The target is a transposase IS200-like domain-containing protein from the DPANN group.

Target sequence: MVSMSFEEIKTDARYNWQHVYFVSKKRRRVFLKEKTRAACKAAFEDAAQRFGFEIRELGFGGDYTHVHIMLNVPSRFSMQQTIQIFKSHSASKIFELIPNFLKMYPDREFWSGWRYYGSVGPMTEQVVKEYIRRQDVSQKKLPEFT

Starting antibody Fv, with heavy (HC) and light (LC) chains each numbered sequentially: VH: DVQLQESGPSLVKPSQTLSLTCSVTGDSVTSNNWSWIRKFPGNRLEYMGYVTKAGFTSYNPSLKSRISITRDTSKNQYYLDLNSVTTEDTATYYCANGGGNYWGQGTLVTVSA VL: DIVLTQSPATLSVTPGNSVSLSCRASQSLMGALHWYQQKSHESPRLLIKAVDTRASGIPSRFSGSGSGTDFTLSINSVETEDFGMYFCQQAYSNPITFGGGTKLEIK

Co-folded model of the target and the binder:
Amino acid sequence: MVSMSFEEIKTDARYNWQHVYFVSKKRRRVFLKEKTRAACKAAFEDAAQRFGFEIRELGFGGDYTHVHIMLNVPSRFSMQQTIQIFKSHSASKIFELIPNFLKMYPDREFWSGWRYYGSVGPMTEQVVKEYIRRQDVSQKKLPEFT
Amino acid sequence: DVQLQESGPSLVKPSQTLSLTCSVTGDSVTSNNWSWIRKFPGNRLEYMGYVTKAGFTSYNPSLKSRISITRDTSKNQYYLDLNSVTTEDTATYYCANGGGNYWGQGTLVTVSA
Amino acid sequence: DIVLTQSPATLSVTPGNSVSLSCRASQSLMGALHWYQQKSHESPRLLIKAVDTRASGIPSRFSGSGSGTDFTLSINSVETEDFGMYFCQQAYSNPITFGGGTKLEIK
Repeated sequence: MVSMSFEEIKTDARYNWQHVYFVSKKRRRVFLKEKTRAACKAAFEDAAQRFGFEIRELGFGGDYTHVHIMLNVPSRFSMQQTIQIFKSHSASKIFELIPNFLKMYPDREFWSGWRYYGSVGPMTEQVVKEYIRRQDVSQKKLPEFT
Repeated sequence: DVQLQESGPSLVKPSQTLSLTCSVTGDSVTSNNWSWIRKFPGNRLEYMGYVTKAGFTSYNPSLKSRISITRDTSKNQYYLDLNSVTTEDTATYYCANGGGNYWGQGTLVTVSA
Repeated sequence: DIVLTQSPATLSVTPGNSVSLSCRASQSLMGALHWYQQKSHESPRLLIKAVDTRASGIPSRFSGSGSGTDFTLSINSVETEDFGMYFCQQAYSNPITFGGGTKLEIK
């Protein structure tokens, strides 16, 4: 039987998970179309492969303006650097994959300046993972108004 | 374990289309990004392009008018088509996943009259 | 296109000695720099991803370092199985490009 000290837990890569979400520029409902959601997934997965990050879960908000991801972030990167990498690389890749977005965003800014992230522990990982899955519009019907 | 295997002709005539197949085992062709890379005589590597999990393609601009990368989920394969080949397209062609962890064994394609 | 310049072009080494291989980029890569080995008659093999992260199954004698535009692959105590070509690859921007390679050969 093996237990981990508090310091070992803090430095274990399995416990360096971040919940991040990104909002489209001007909160446009760009994720209404399946093609756009697929391009965004492809762009984020490509950025993760290029820079050595790992995406555990990815989902889109029910209002079609957000994407939520759970990232394993290598310790060499600050969260500021991580967010900058994901935003800039994914925007470039999305415009490459769907050039028609240049009509909507002629200045090549796909994402708003707003950002959100927070650390995820093993227990909170499970909760965040389930939340992201529930928000993924590609896998479920939209909630009705109540 | 993931395994990749290239197949296709070893000789193609100039102006024809080079068509190669990569067979994927141990993973679904929709579960990864998949790429084609070639090595010219003299050990120069060129990244030709890839197809994403979602089916989008990204091509090296030097090949953009001639290259097509597609996949077939029912056969668990992906493909390279390179149009209008010349002798300068003689190379060893590799299929690989996007992260570069898995490579096929490579197939030499010679373009000659 | 981002140009990667590898030096030296050829490096002769006696097994047991340590070597360093250089890769210089024409612009900053933000850590999207990878190293591949290719032995004769084999496919390329990923050694190091993201500057300094060893790929699965790669011996600890291989290490990577660097930042910005200057990167180094180090092989501590070269073994006879290490002969072959070494390529750096940038994945920061499209097109993805490789360096011209360094040939590691037995002295």

Every structure and every shift in binding described here is a prediction, not a measurement.

## Variant 1: HC 50 and 52

In the starting design, HC Tyr50 hydrogen-bonds to target Lys93 and HC Thr52 rests against target Ala42. What do HC p.Tyr50His and HC p.Thr52Tyr do together?

The pair scores above the start and becomes the incumbent, the design on which further changes are made. HC His50 only grazes target Asp46, but HC Tyr52 lies across the target's Ala42, Asp46 and Leu97. Broader packing may outweigh the lost hydrogen bond, though this variant cannot separate the two changes.

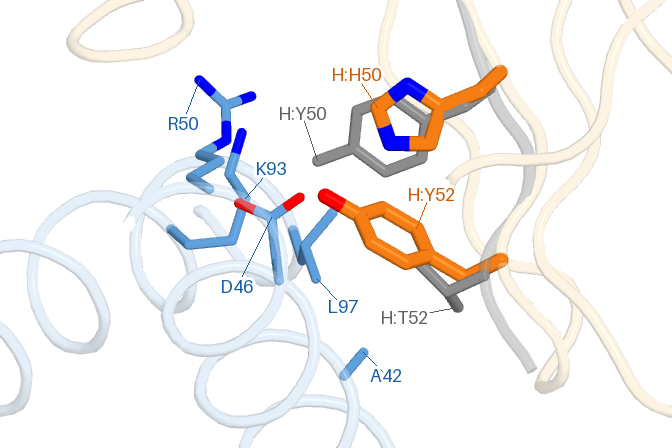
HC p.Tyr50His and p.Thr52Tyr, with old side chains gray, new ones orange, and target Ala42, Asp46, Lys93 and Leu97 blue. The close-ups each come from a single predicted structure, whose polar contacts are dashed; the discussion ignores those that don't recur across predictions.

## Variant 2: HC 52 and LC 95

What if HC p.Tyr52Thr takes that ring off target Ala42, Asp46 and Leu97, while LC p.Pro95Asp replaces a proline with no lasting target contact?

Predicted binding is weaker. Neither new residue keeps hold of the target, and HC Gly99 loses a backbone hydrogen bond to target Gln49, although LC Ser93 gains one to target Arg50. The missing ring is a likely cause, but the LC change may contribute.

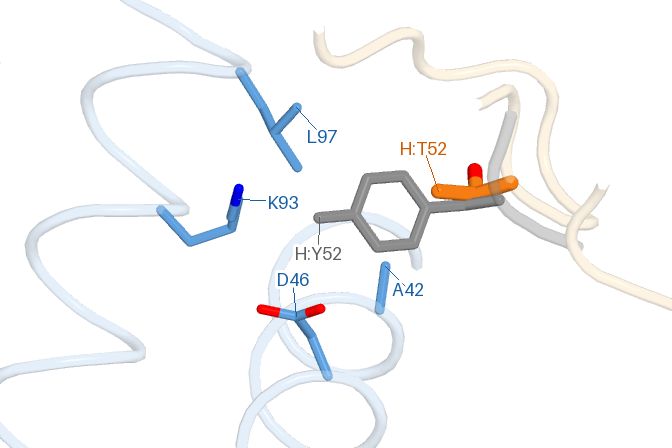
HC p.Tyr52Thr beside target Ala42, Asp46 and Leu97.

## Variant 3: HC 52

Can leucine, through HC p.Tyr52Leu alone, take over the tyrosine's contacts with target Ala42, Asp46 and Leu97?

The calculation disfavors it. HC Leu52 merely brushes target Ala42, and a new hydrogen bond from LC Asn94 to target Arg50 does not compensate. Hydrophobicity seems insufficient without the ring's reach and flat face.

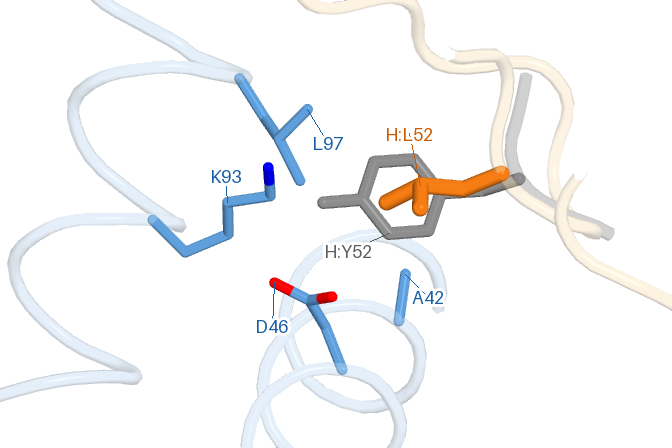
HC p.Tyr52Leu near target Ala42, Asp46 and Leu97.

## Variant 4: HC 98

HC Gly98, in CDR-H3, hydrogen-bonds to target Gln49 through its backbone. How does HC p.Gly98Arg fare?

It comes out ahead in the prediction and is carried forward. HC Arg98 forms a salt bridge with target Asp46 and lies against target Gln49. Those gains apparently outweigh the like charge of nearby target Arg50 and two lost contacts: HC Gly99 with target Gln49, and LC Ile96 with target Arg50.

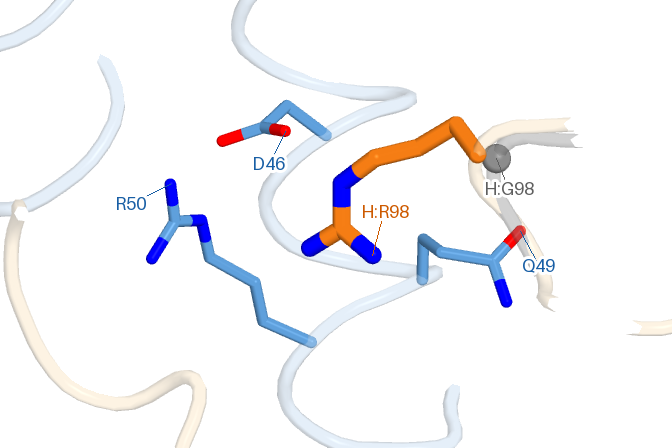
HC p.Gly98Arg among target Asp46, Gln49 and Arg50.

## Variant 5: LC 30

LC Met30, in CDR-L1, nestles against target Phe51 and Ile85. What follows from LC p.Met30Ile?

The variant scores about level with the incumbent, so methionine stays. LC Ile30 only skims the target's Phe51, Phe77 and Ile85, which suggests that this hydrophobic patch tolerates looser packing.

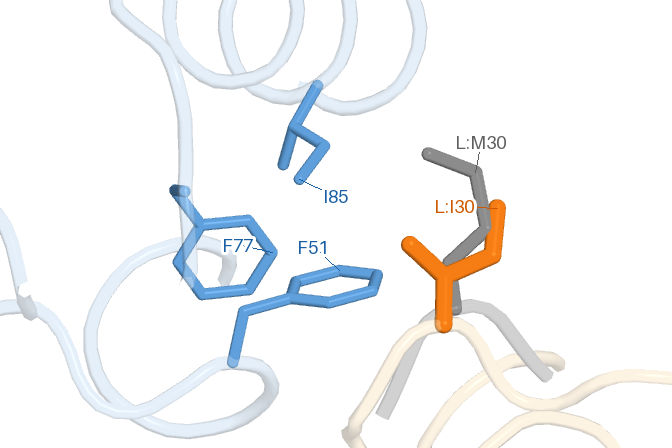
LC p.Met30Ile with target Phe51, Phe77 and Ile85.

## Variant 6: HC 52

In the incumbent, HC Tyr52 sits on target Ala42 and Leu97. What does HC p.Tyr52Lys bring?

Predicted binding is far weaker. The calculation finds no reliable arrangement of the complex, so there are no new contacts to interpret. One possibility is that a flexible, charged side chain suits these nonpolar neighbors poorly.

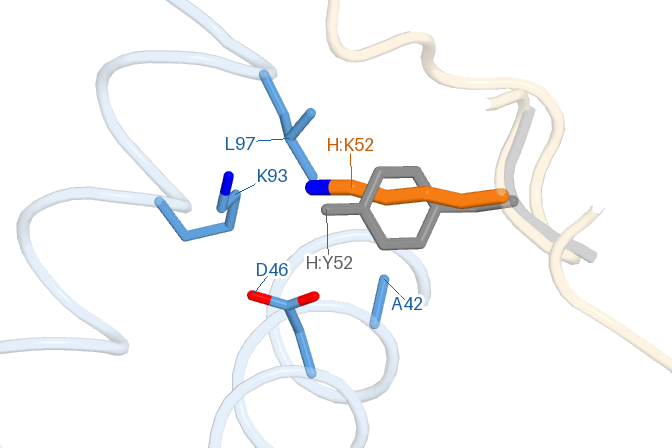
HC p.Tyr52Lys laid onto the earlier design's pose, with target Ala42, Asp46, Lys93 and Leu97.

## Variant 7: HC 98

HC Arg98 pairs with target Asp46, leans on target Gln49 and lies close to target Arg50. How does HC p.Arg98Tyr compare?

Tyrosine is favored by the calculation and joins the incumbent. HC Tyr98 hydrogen-bonds to target Asp46 and Arg50 while packing against target Asp46 and Gln49, and LC Ile96 regains its contact with target Arg50. A neutral, polar ring probably helps by engaging both charges without repelling either.

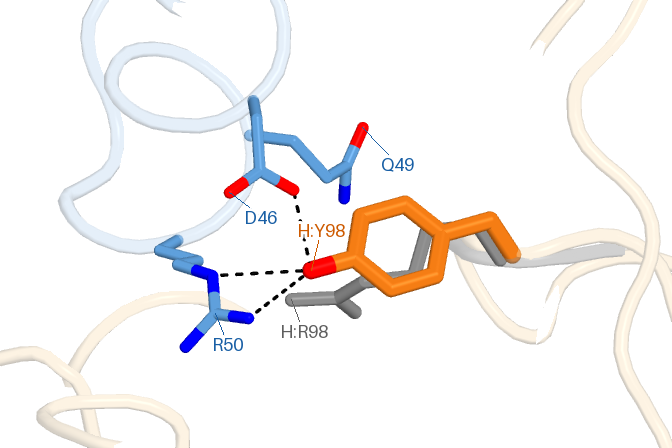
HC p.Arg98Tyr beside target Asp46, Gln49 and Arg50.

## Variant 8: HC 58

HC Ser58, in CDR-H2, hydrogen-bonds to target Glu96. What happens with HC p.Ser58Phe?

The variant scores far below the incumbent. HC Phe58 hardly meets target Glu96, and LC His34 loses its hydrogen bond to the backbone of target Arg50. A bulky ring with no hydroxyl is presumably a poor partner for the carboxylate.

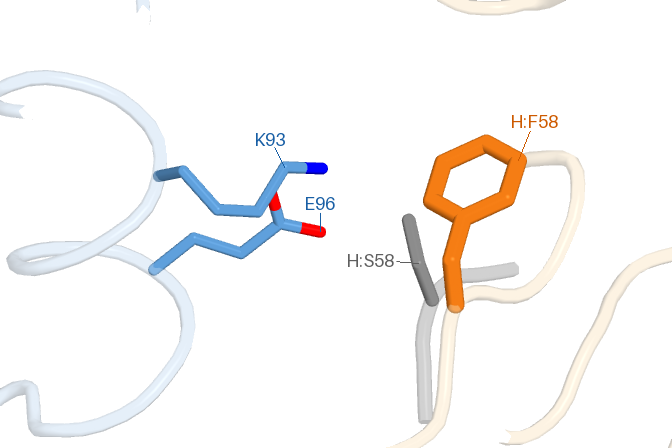
HC p.Ser58Phe near target Lys93 and Glu96.

## Variant 9: HC 56

HC Phe56, also in CDR-H2, fits among the target's Lys35, Ala38, Ala39, Leu97 and Phe145, bonding backbone to backbone with the last. What does HC p.Phe56Tyr do?

It falls far behind in the prediction. HC Tyr56 hydrogen-bonds to the backbone of target Lys35 and keeps the alanine and leucine contacts, but lets go of target Phe145. The bond from LC His34 to target Arg50 also disappears. Accommodating a hydroxyl may shift the ring within this largely nonpolar site.

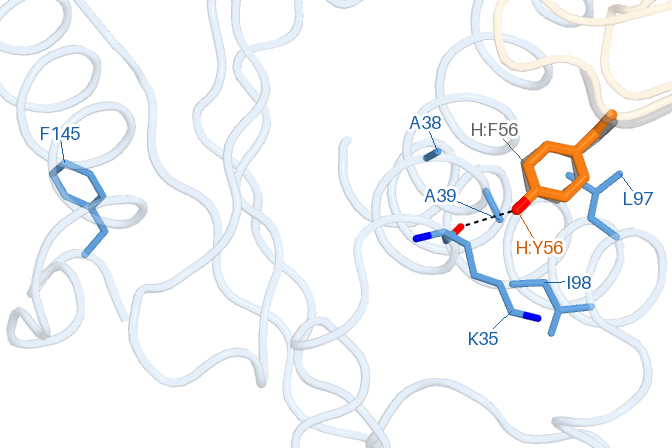
HC p.Phe56Tyr among target Lys35, Ala38, Ala39, Leu97 and Phe145.

## Variant 10: HC 54 and LC 52

HC Ala54 shares a backbone hydrogen bond with target Phe145, and LC Asp52, in CDR-L2, makes a salt bridge with target Arg76. Where do HC p.Ala54Gly and LC p.Asp52Ser lead?

Together they weaken predicted binding. HC Gly54 has no stable target contact, and LC Ser52 scarcely reaches target Arg76. Added loop flexibility, the lost charge pair, or both could be responsible.

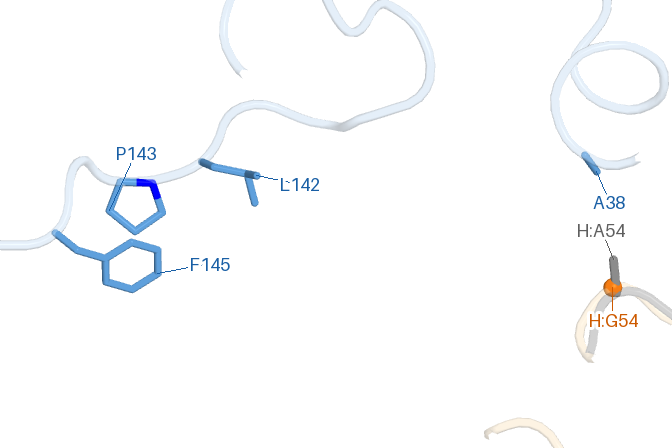
HC p.Ala54Gly with target Ala38, Pro143 and Phe145.

## Variant 11: HC 98 and LC 94

HC Tyr98 engages target Asp46, Gln49 and Arg50, and LC Asn94, in CDR-L3, hydrogen-bonds to the same arginine. What about HC p.Tyr98Leu with LC p.Asn94Gln?

The calculation strongly disfavors the pair. HC Leu98 holds only target Gln49, by packing and a backbone hydrogen bond, while LC Gln94 grazes target Arg50 and Lys93. LC His34 and LC Ile96 lose target Arg50, and LC Ala50 loses target Arg76. The unraveling around target Arg50 plausibly explains the drop, though neither change is isolated.

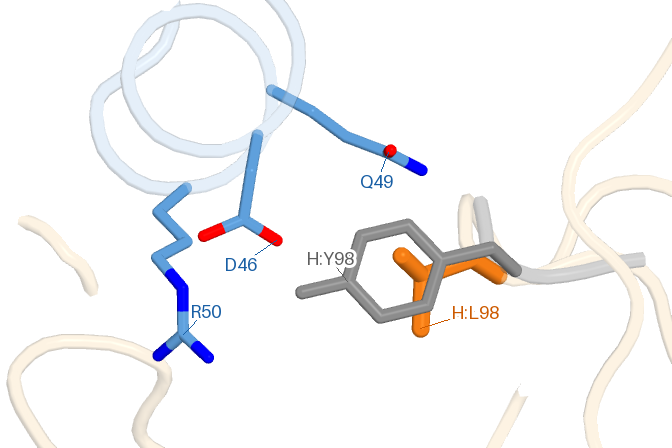
HC p.Tyr98Leu near target Asp46, Gln49 and Arg50.

## Variant 12: HC 54 and 98

With HC Ala54 bonded to target Phe145, and HC Tyr98 to target Asp46 and Arg50, how do HC p.Ala54Ile and HC p.Tyr98Asn fare?

This variant comes out far behind in the prediction. HC Ile54 trades the backbone bond for packing against target Ala38, and HC Asn98 just brushes target Gln49. HC Tyr52 also slips off target Asp46, and LC Met30 off target Phe51. Asparagine may be too short to span the two charges, but the isoleucine could share the blame.

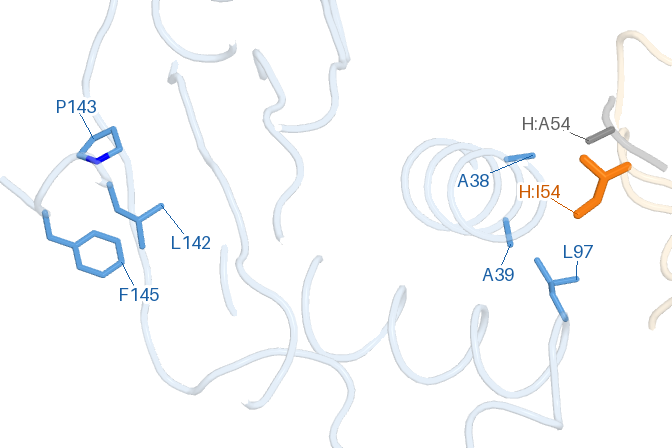
HC p.Ala54Ile beside target Ala38, Ala39 and Phe145.

## Variant 13: LC 30

What does LC p.Met30Leu do where methionine meets target Phe51 and Ile85?

Predicted binding is essentially unchanged, and the incumbent stands. LC Leu30 keeps both contacts, consistent with a patch that accepts several similarly sized hydrophobic side chains.

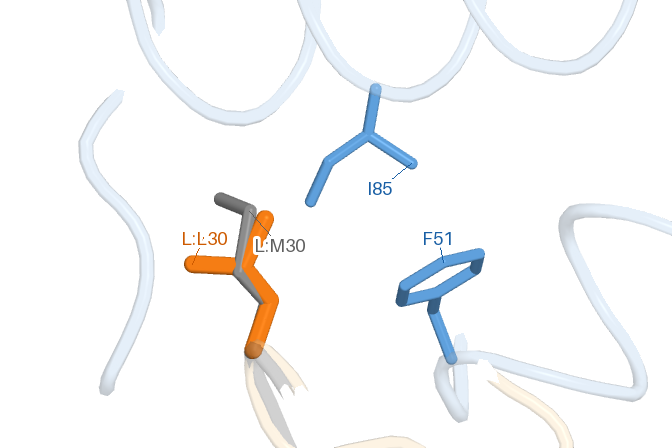
LC p.Met30Leu with target Phe51 and Ile85.

## Variant 14: HC 52

HC Tyr52 covers target Ala42, Asp46 and Leu97. How does the larger ring of HC p.Tyr52Trp compare?

It scores below the incumbent. HC Trp52 retains target Ala42 and Asp46 but meets target Lys93 instead of Leu97. Fit appears to matter more than size, since no replacement tried here shows the tyrosine's contact with that leucine.

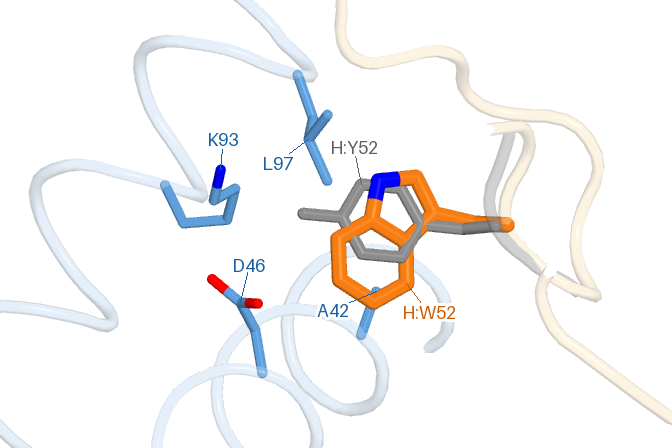
HC p.Tyr52Trp among target Ala42, Asp46, Lys93 and Leu97.

## The resulting design

Which design leads overall?

Variant 7 does, scoring far above the start with a confidently predicted interface. Its net changes are HC p.Tyr50His, HC p.Thr52Tyr and HC p.Gly98Tyr.

Final sequence: VH: DVQLQESGPSLVKPSQTLSLTCSVTGDSVTSNNWSWIRKFPGNRLEYMGHVYKAGFTSYNPSLKSRISITRDTSKNQYYLDLNSVTTEDTATYYCANYGGNYWGQGTLVTVSA VL: DIVLTQSPATLSVTPGNSVSLSCRASQSLMGALHWYQQKSHESPRLLIKAVDTRASGIPSRFSGSGSGTDFTLSINSVETEDFGMYFCQQAYSNPITFGGGTKLEIK

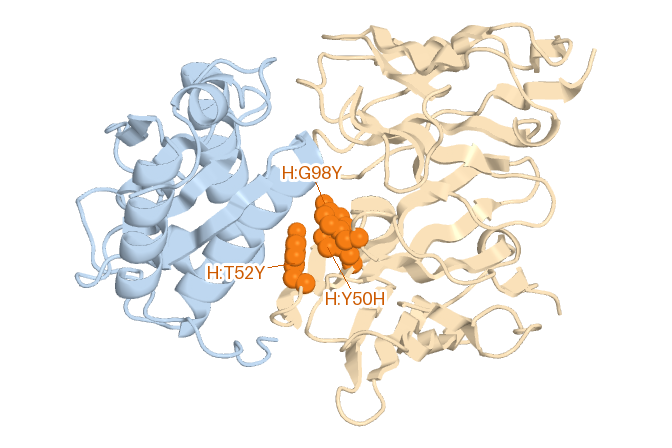
The final complex, with the target pale blue, the antibody pale orange and side chains that differ from the start as orange spheres.

What does this target want from a binder?

The predictions favor aromatic rings fitted to its helices: tyrosine at HC 52 over target Ala42, Asp46 and Leu97, phenylalanine at HC 56 beside target Ala38, Ala39 and Phe145, and tyrosine at HC 98 linking target Asp46 and Arg50. They also favor a small hydrogen-bonding residue at HC 58 for target Glu96, while LC 30 accepts methionine, leucine or isoleucine.

Paired changes suggest, less firmly, keeping HC Ala54, the salt bridge from LC Asp52 to target Arg76, and LC Asn94, which joins LC His34 and LC Ile96 around target Arg50. The calculation disfavors leucine, tryptophan and especially lysine at HC 52, an added hydroxyl at HC 56, and a bulky nonpolar ring at HC 58.